# Shaping a minibinder against a bacterial dehydrogenase domain

Our target was a bacterial protein containing a UDP-glucose/GDP-mannose dehydrogenase C-terminal domain, and the sequence here may cover just one domain of it. The site consisted of two helical stretches and their adjoining loops, with a mix of charged and hydrophobic side chains.

Here is the target: MILSGRRINDGMGAYVAGQLVKQMIKQCIQVQAARVLLMGLTFKENCPDLRNTRVVDIIHELADFNVTVDVFDPHADKDEALLAYGIQPLDQPEEGVYDAVILAVCHREFHDLGIARIRSWGKAEHVLYDLKYMLGNGDADLRL

And here is the starting minibinder, 66 residues long: SEEERLRLIDIFVDNFFMYRQTGDAKYRDIAQAALDQFIQADFKKKLALQYVGRKFLAKAEADANN

Co-folded model of the target and the binder:
Amino acid sequence: MILSGRRINDGMGAYVAGQLVKQMIKQCIQVQAARVLLMGLTFKENCPDLRNTRVVDIIHELADFNVTVDVFDPHADKDEALLAYGIQPLDQPEEGVYDAVILAVCHREFHDLGIARIRSWGKAEHVLYDLKYMLGNGDADLRL
Amino acid sequence: SEEERLRLIDIFVDNFFMYRQTGDAKYRDIAQAALDQFIQADFKKKLALQYVGRKFLAKAEADANN
């Protein structure tokens, strides 16, 4: 029973991707060609450091499912993200287009947006996955 | 029933990921059996697992041969 996020070291990407795919299927959301918004790329909250972030492992695992992952992180330098990981973070997410939204880093900006704004980026049927317990109990569809 | 649908989804996904992780064909066979039961039961509607499950297993086989 040590199962919460305590076992997400080197296996975090696969675990998160599996739980997301499972929940999407249960909610009758098409996984193939799905669009996922990943909120957060930096190593930790409120910090621009991209070194050693494990968040990219989630992106790599989801790519095996033909899922498109858009990244939104206002602390991530675009040139650095491109050079280090081949990722171009969005300036602004588009409303209503995502099949899932993953809260991967608890930046103050994300907390200040609030759940209604975060969910507005999702399609009518979407999964909100709160990896860092930024939201309250019952607010997200999944949490780690 | 809805309970059966959810159970088969859990079995498929859990064993599919174990197969991807380990390469052990036992997990592939369990995932395939769950998919077959899901299709047979005609839970209808969306092809979310039916179509996707077939593609997922095919890709895992291709990767295992690499």

Every structure and every verdict on binding came from a computed prediction of the interface, not from measurement. At each step, a script made one or more swaps in the best design so far, which I'll call the template.

## Helix 4 and its surroundings

We began with G53A, in the binder's helix 4. When it was applied, predicted binding strengthened, and the variant became the template. Neither glycine nor alanine had a lasting contact with the target. Elsewhere, binder R20 settled against target F65 and binder K45 reached target K26, while binder R5 and F56 lost contacts. Alanine favors a helix more than glycine does, so it may have steadied helix 4.

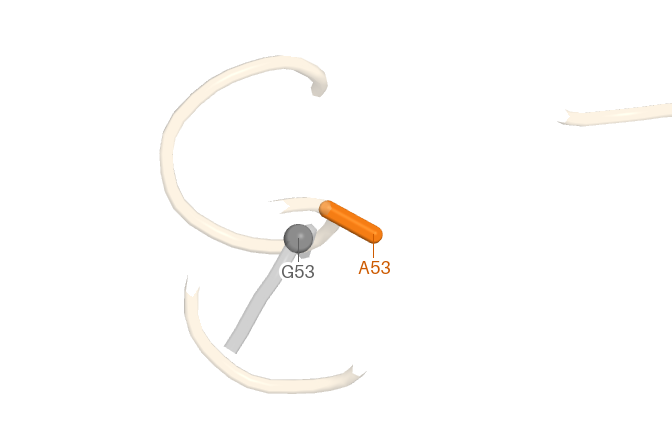
G53A, with the old residue in gray and the new in orange; target residues, blue in the close-ups, were too distant to draw here. The close-ups each come from a single predicted structure, whose polar contacts are dashed; the text follows the consensus of the predictions, so the two can differ.

Next came I39T/K55I. With the pair in place, modelled binding was stronger than for the template, and both swaps were kept. Binder position 39, in a loop, had no steady partner before or after. On helix 4, the lysine had hydrogen-bonded to the backbone of target D64 and leaned on target F65. Isoleucine kept only the F65 contact, and binder A48 now met target I25. A hydrophobic side chain plausibly suited the aromatic ring, but neither swap was tested alone.

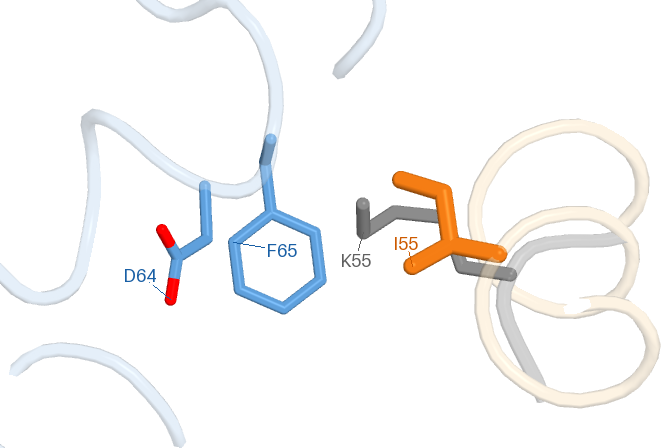
K55I beside target D64 and F65.

In terms of predicted binding, R54D left the binder on par with the template, which stayed as it was. Neither residue at this helix 4 position engaged the target, which may be why reversing the charge mattered so little.

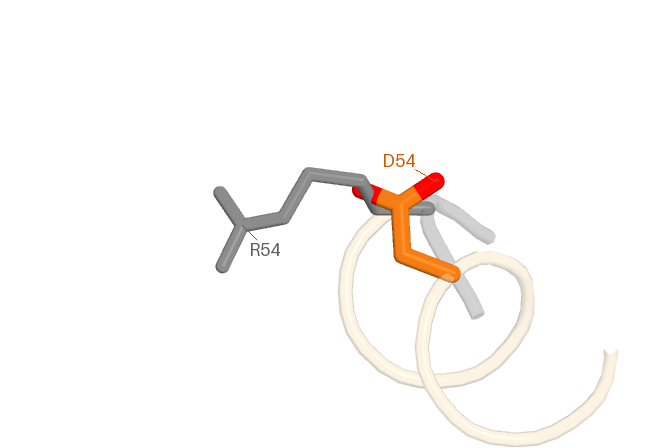
R54D, with the old binder laid onto the new pose and no target residue near enough to draw.

## Around target K22, I25 and K26

When I9R was applied to helix 1, computed binding weakened sharply, and the swap was dropped. Arginine still lay against target I25 and K26, as isoleucine had. However, binder D10 lost its salt bridges to target K22 and K26, and binder L6 came away from K26. A positive charge so near those lysines probably disturbed the whole patch.

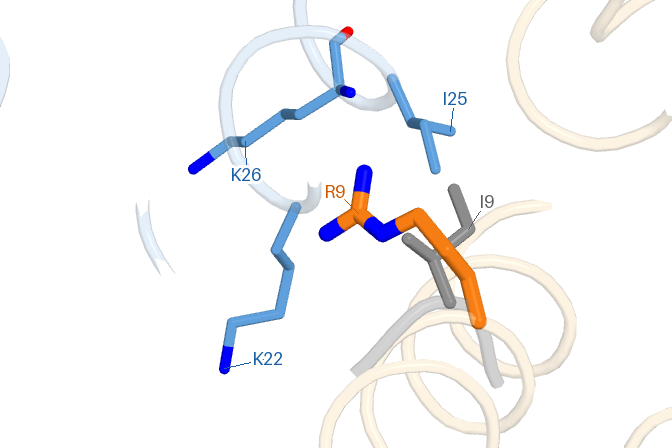
I9R with target K22, I25 and K26.

With L6I/Y51L in place, predicted binding was far weaker than for the template, so neither swap survived. Binder position 6 still touched target K26. On helix 4, tyrosine had rested against target V31, Q32 and F65 and hydrogen-bonded to the F65 backbone, whereas leucine only grazed Q32. The binder shifted, and its D10 lost the salt bridge to target K22. I suspect the missing ring and hydroxyl, although this step could not separate the swaps.

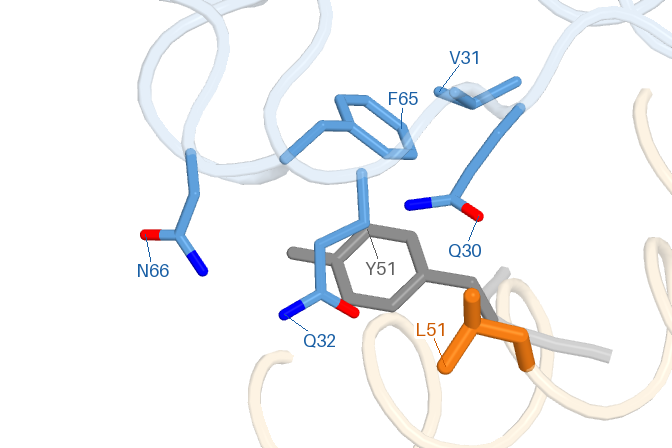
Y51L among target Q30, V31, Q32, F65 and N66.

As a binder, the D10W variant was predicted to be far inferior to the template, and it was discarded. The helix 1 aspartate had paired with both target K22 and K26. With tryptophan, no reliable placement of the binder emerged, so we had no new contacts to read. Presumably a bulky, neutral ring could not stand in for that negative charge.

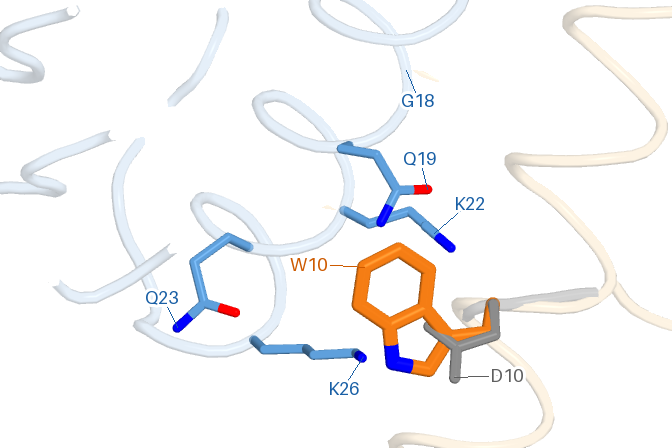
D10W laid onto the earlier design's pose, near target G18, Q19, K22, Q23 and K26.

When K45W/A48W was applied, expected binding fell steeply, and the template stood. Binder K45, in helix 3, had lain against target K26 and C28, and binder A48, in helix 4, against target I25. The variant's position on the target was uncertain. There may have been too little room for tryptophan, but either swap could have been responsible.

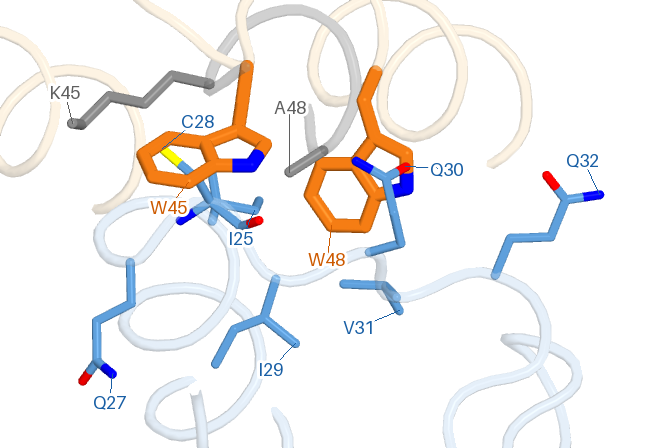
K45W/A48W laid onto the earlier design's pose, near target I25, C28, Q30 and V31.

With K46N in place, modelled binding was far stronger than for the template, and this variant took over. The lysine, in the loop before helix 4, had held no steady contact in the template. Asparagine hydrogen-bonded to the backbone of target I25 and nestled against target C28, while binder A48 gained target Q30. The benefit may have come from seating the loop, from removing a positive charge near target K26, or from both.

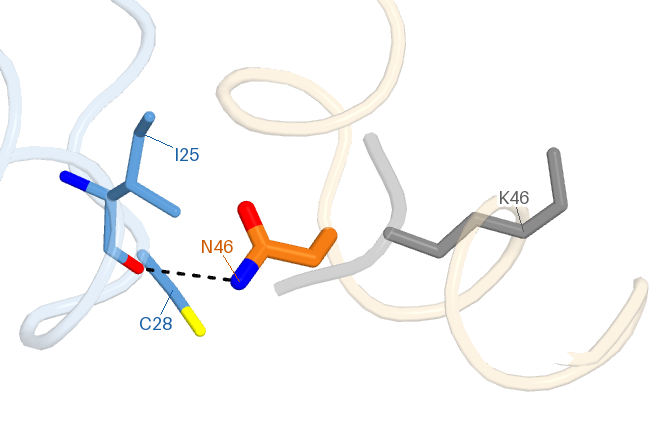
K46N with target I25 and C28.

## The rim of the interface

For predicted binding, I55F put the binder level with the template, so isoleucine stayed. Both side chains rested on target F65, and binder D14 gained some packing against target K22. An aromatic ring apparently offered little beyond the hydrophobic contact already there.

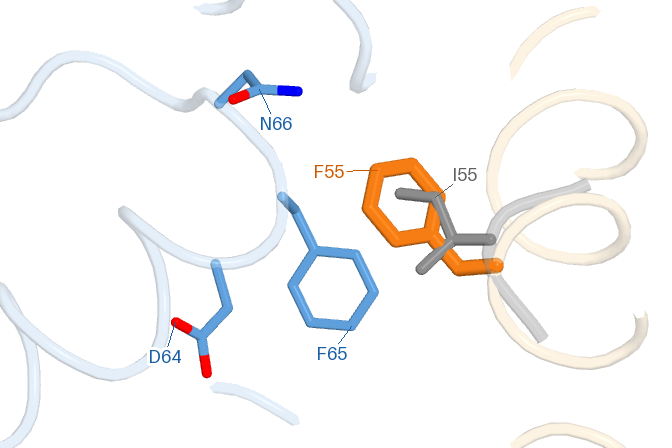
I55F beside target D64, F65 and N66.

When Q21L was applied to helix 1, computed binding remained essentially unchanged, and the swap was not kept. Glutamine had touched target A14, whereas leucine reached target L3. One peripheral contact seems to have replaced another of similar worth.

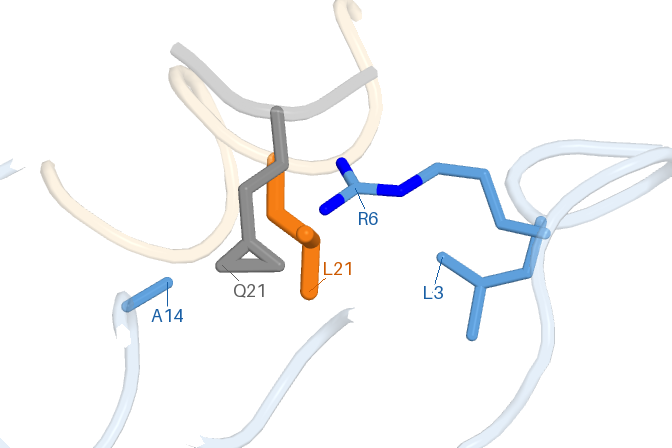
Q21L with target L3, R6 and A14.

With Q21Y/N46Y in place, expected binding was about the same as for the template, which was retained. Binder Y21 met target G11 instead of A14. Binder Y46 gave up asparagine's hydrogen bond and C28 contact to lie against target I25 and K26. Meanwhile, binder L47 picked up target C28, and binder A48 reached target V31. The added packing may have offset the losses.

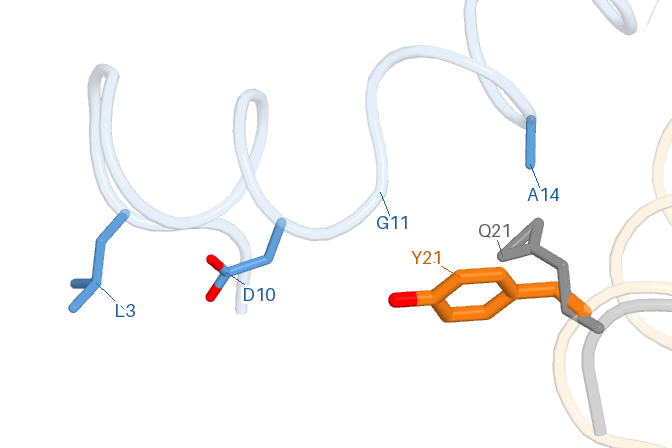
Q21Y with target L3, D10, G11 and A14.

In terms of modelled binding, L6M/Y27L made the binder a match for the template, and neither swap went forward. Methionine touched target K26 as leucine had, and binder D14 added packing against target K22. Binder position 27, in helix 2, had no regular target partner either way, so the interface changed little.

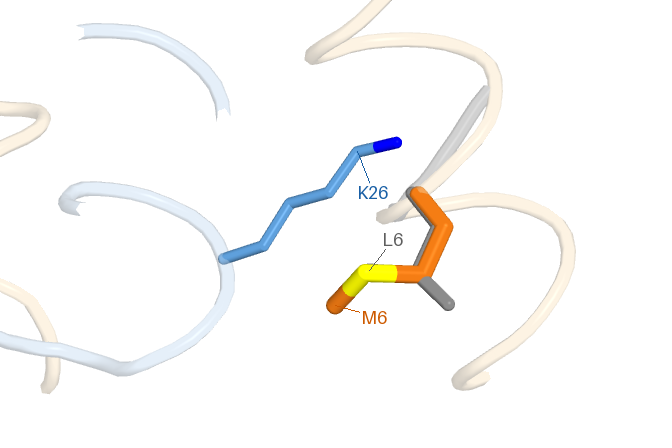
L6M next to target K26.

## The hydrophobic surface between target I25 and F65

When I55L was applied, predicted binding held about steady, and the template kept its isoleucine. Leucine, too, sat against target F65. With isoleucine, phenylalanine and leucine all faring alike, this position seemed indifferent to the exact hydrophobic shape.

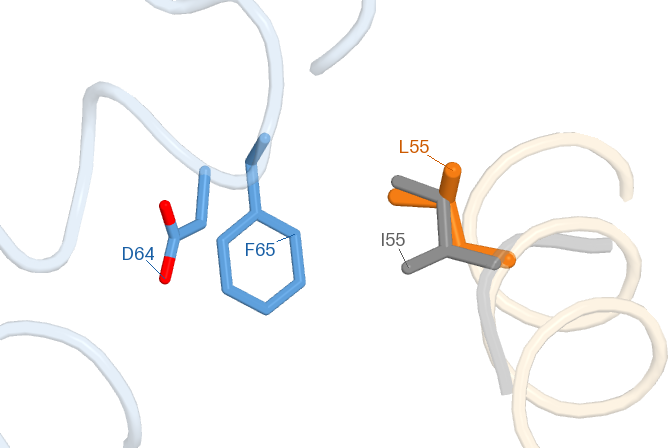
I55L beside target D64 and F65.

With L49I/V52A in place on helix 4, computed binding was much weaker than for the template, and the pair was rejected. Binder position 49 kept its contact with target I25. Binder V52 had fitted among target V21, I25 and V31, but alanine merely brushed I25. Shortening it probably left a gap in that hydrophobic cluster, though the altered branching at 49 might also have contributed.

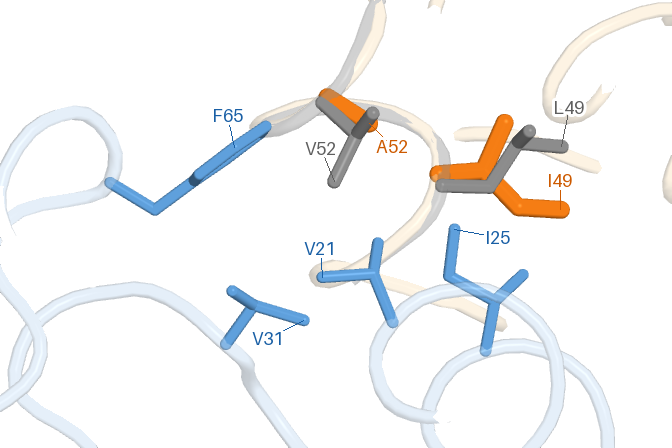
L49I/V52A with target V21, I25, V31 and F65.

In terms of predicted binding, N46Y on its own left the binder on par with the template, and the loop kept its asparagine. Tyrosine again traded the hydrogen bond and the contact with target C28 for packing against target I25 and K26, with binder L47 reaching target C28 and binder A48 reaching target V31. The hydrogen bond therefore appeared replaceable.

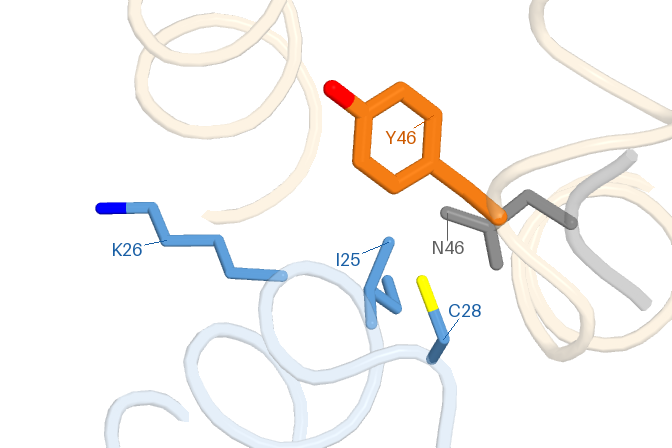
N46Y with target I25, K26 and C28.

When F17P was applied to helix 1, modelled binding weakened relative to the template, and the swap was set aside. The phenylalanine had covered target A17, G18 and F65, while proline made no lasting contact. Binder F16 and Y51 also lost their packing against F65, and binder R20 lost its salt bridge to target E61, though it gained packing against target D64. Proline removed the aromatic ring and, lacking a backbone NH, may also have distorted the helix.

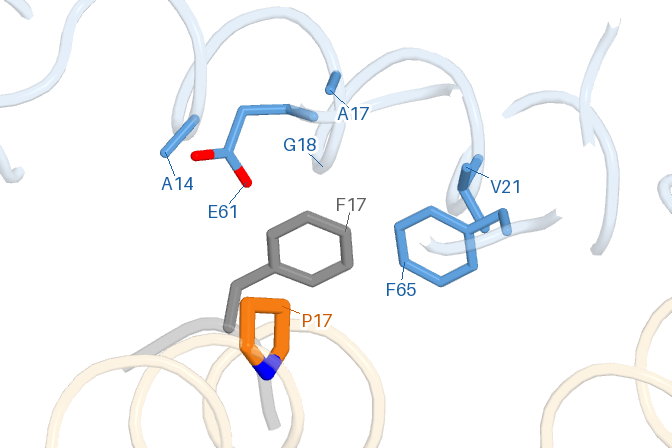
F17P with target A14, A17, G18, V21, E61 and F65.

## The whole interface

The best design carried I39T/K46N/G53A/K55I. It was predicted to bind far better than the start, and its interface was modelled with confidence.

Its sequence was: SEEERLRLIDIFVDNFFMYRQTGDAKYRDIAQAALDQFTQADFKKNLALQYVARIFLAKAEADANN

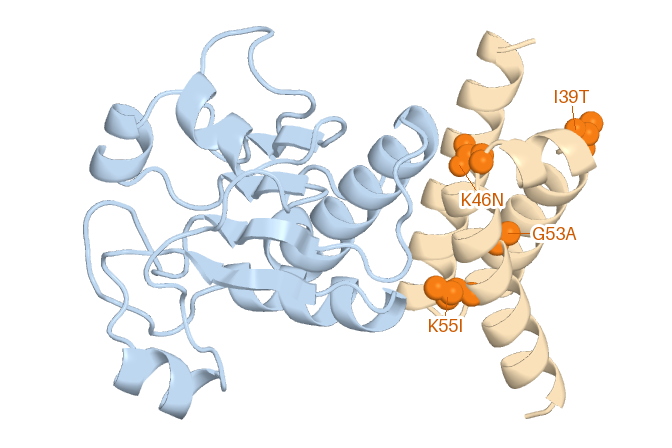
The final complex, with the target in pale blue, the binder in pale orange and the side chains that differ from the start as orange spheres.

So what did this target want? On the binder's helix 1, the predictions favored an acidic D10 facing target K22 and K26, a hydrophobic I9 beside it, and the ring of F17 over target A17, G18 and F65. On helix 4, they favored alanine over glycine at 53, along with designs that kept a small A48, V52 in the hydrophobic cluster and Y51 against the target's loops. Position 55 accepted several hydrophobic shapes. At loop position 46, a neutral residue able to reach target I25, whether asparagine or tyrosine, did better than lysine. Binder positions 21, 27 and 54 tolerated the swaps tried.

The predictions argued against a positive charge at 9, a bulky neutral residue at 10 and proline at 17. Less certainly, because those swaps came in pairs, they also argued against tryptophans at 45 and 48 and smaller side chains at 51 and 52.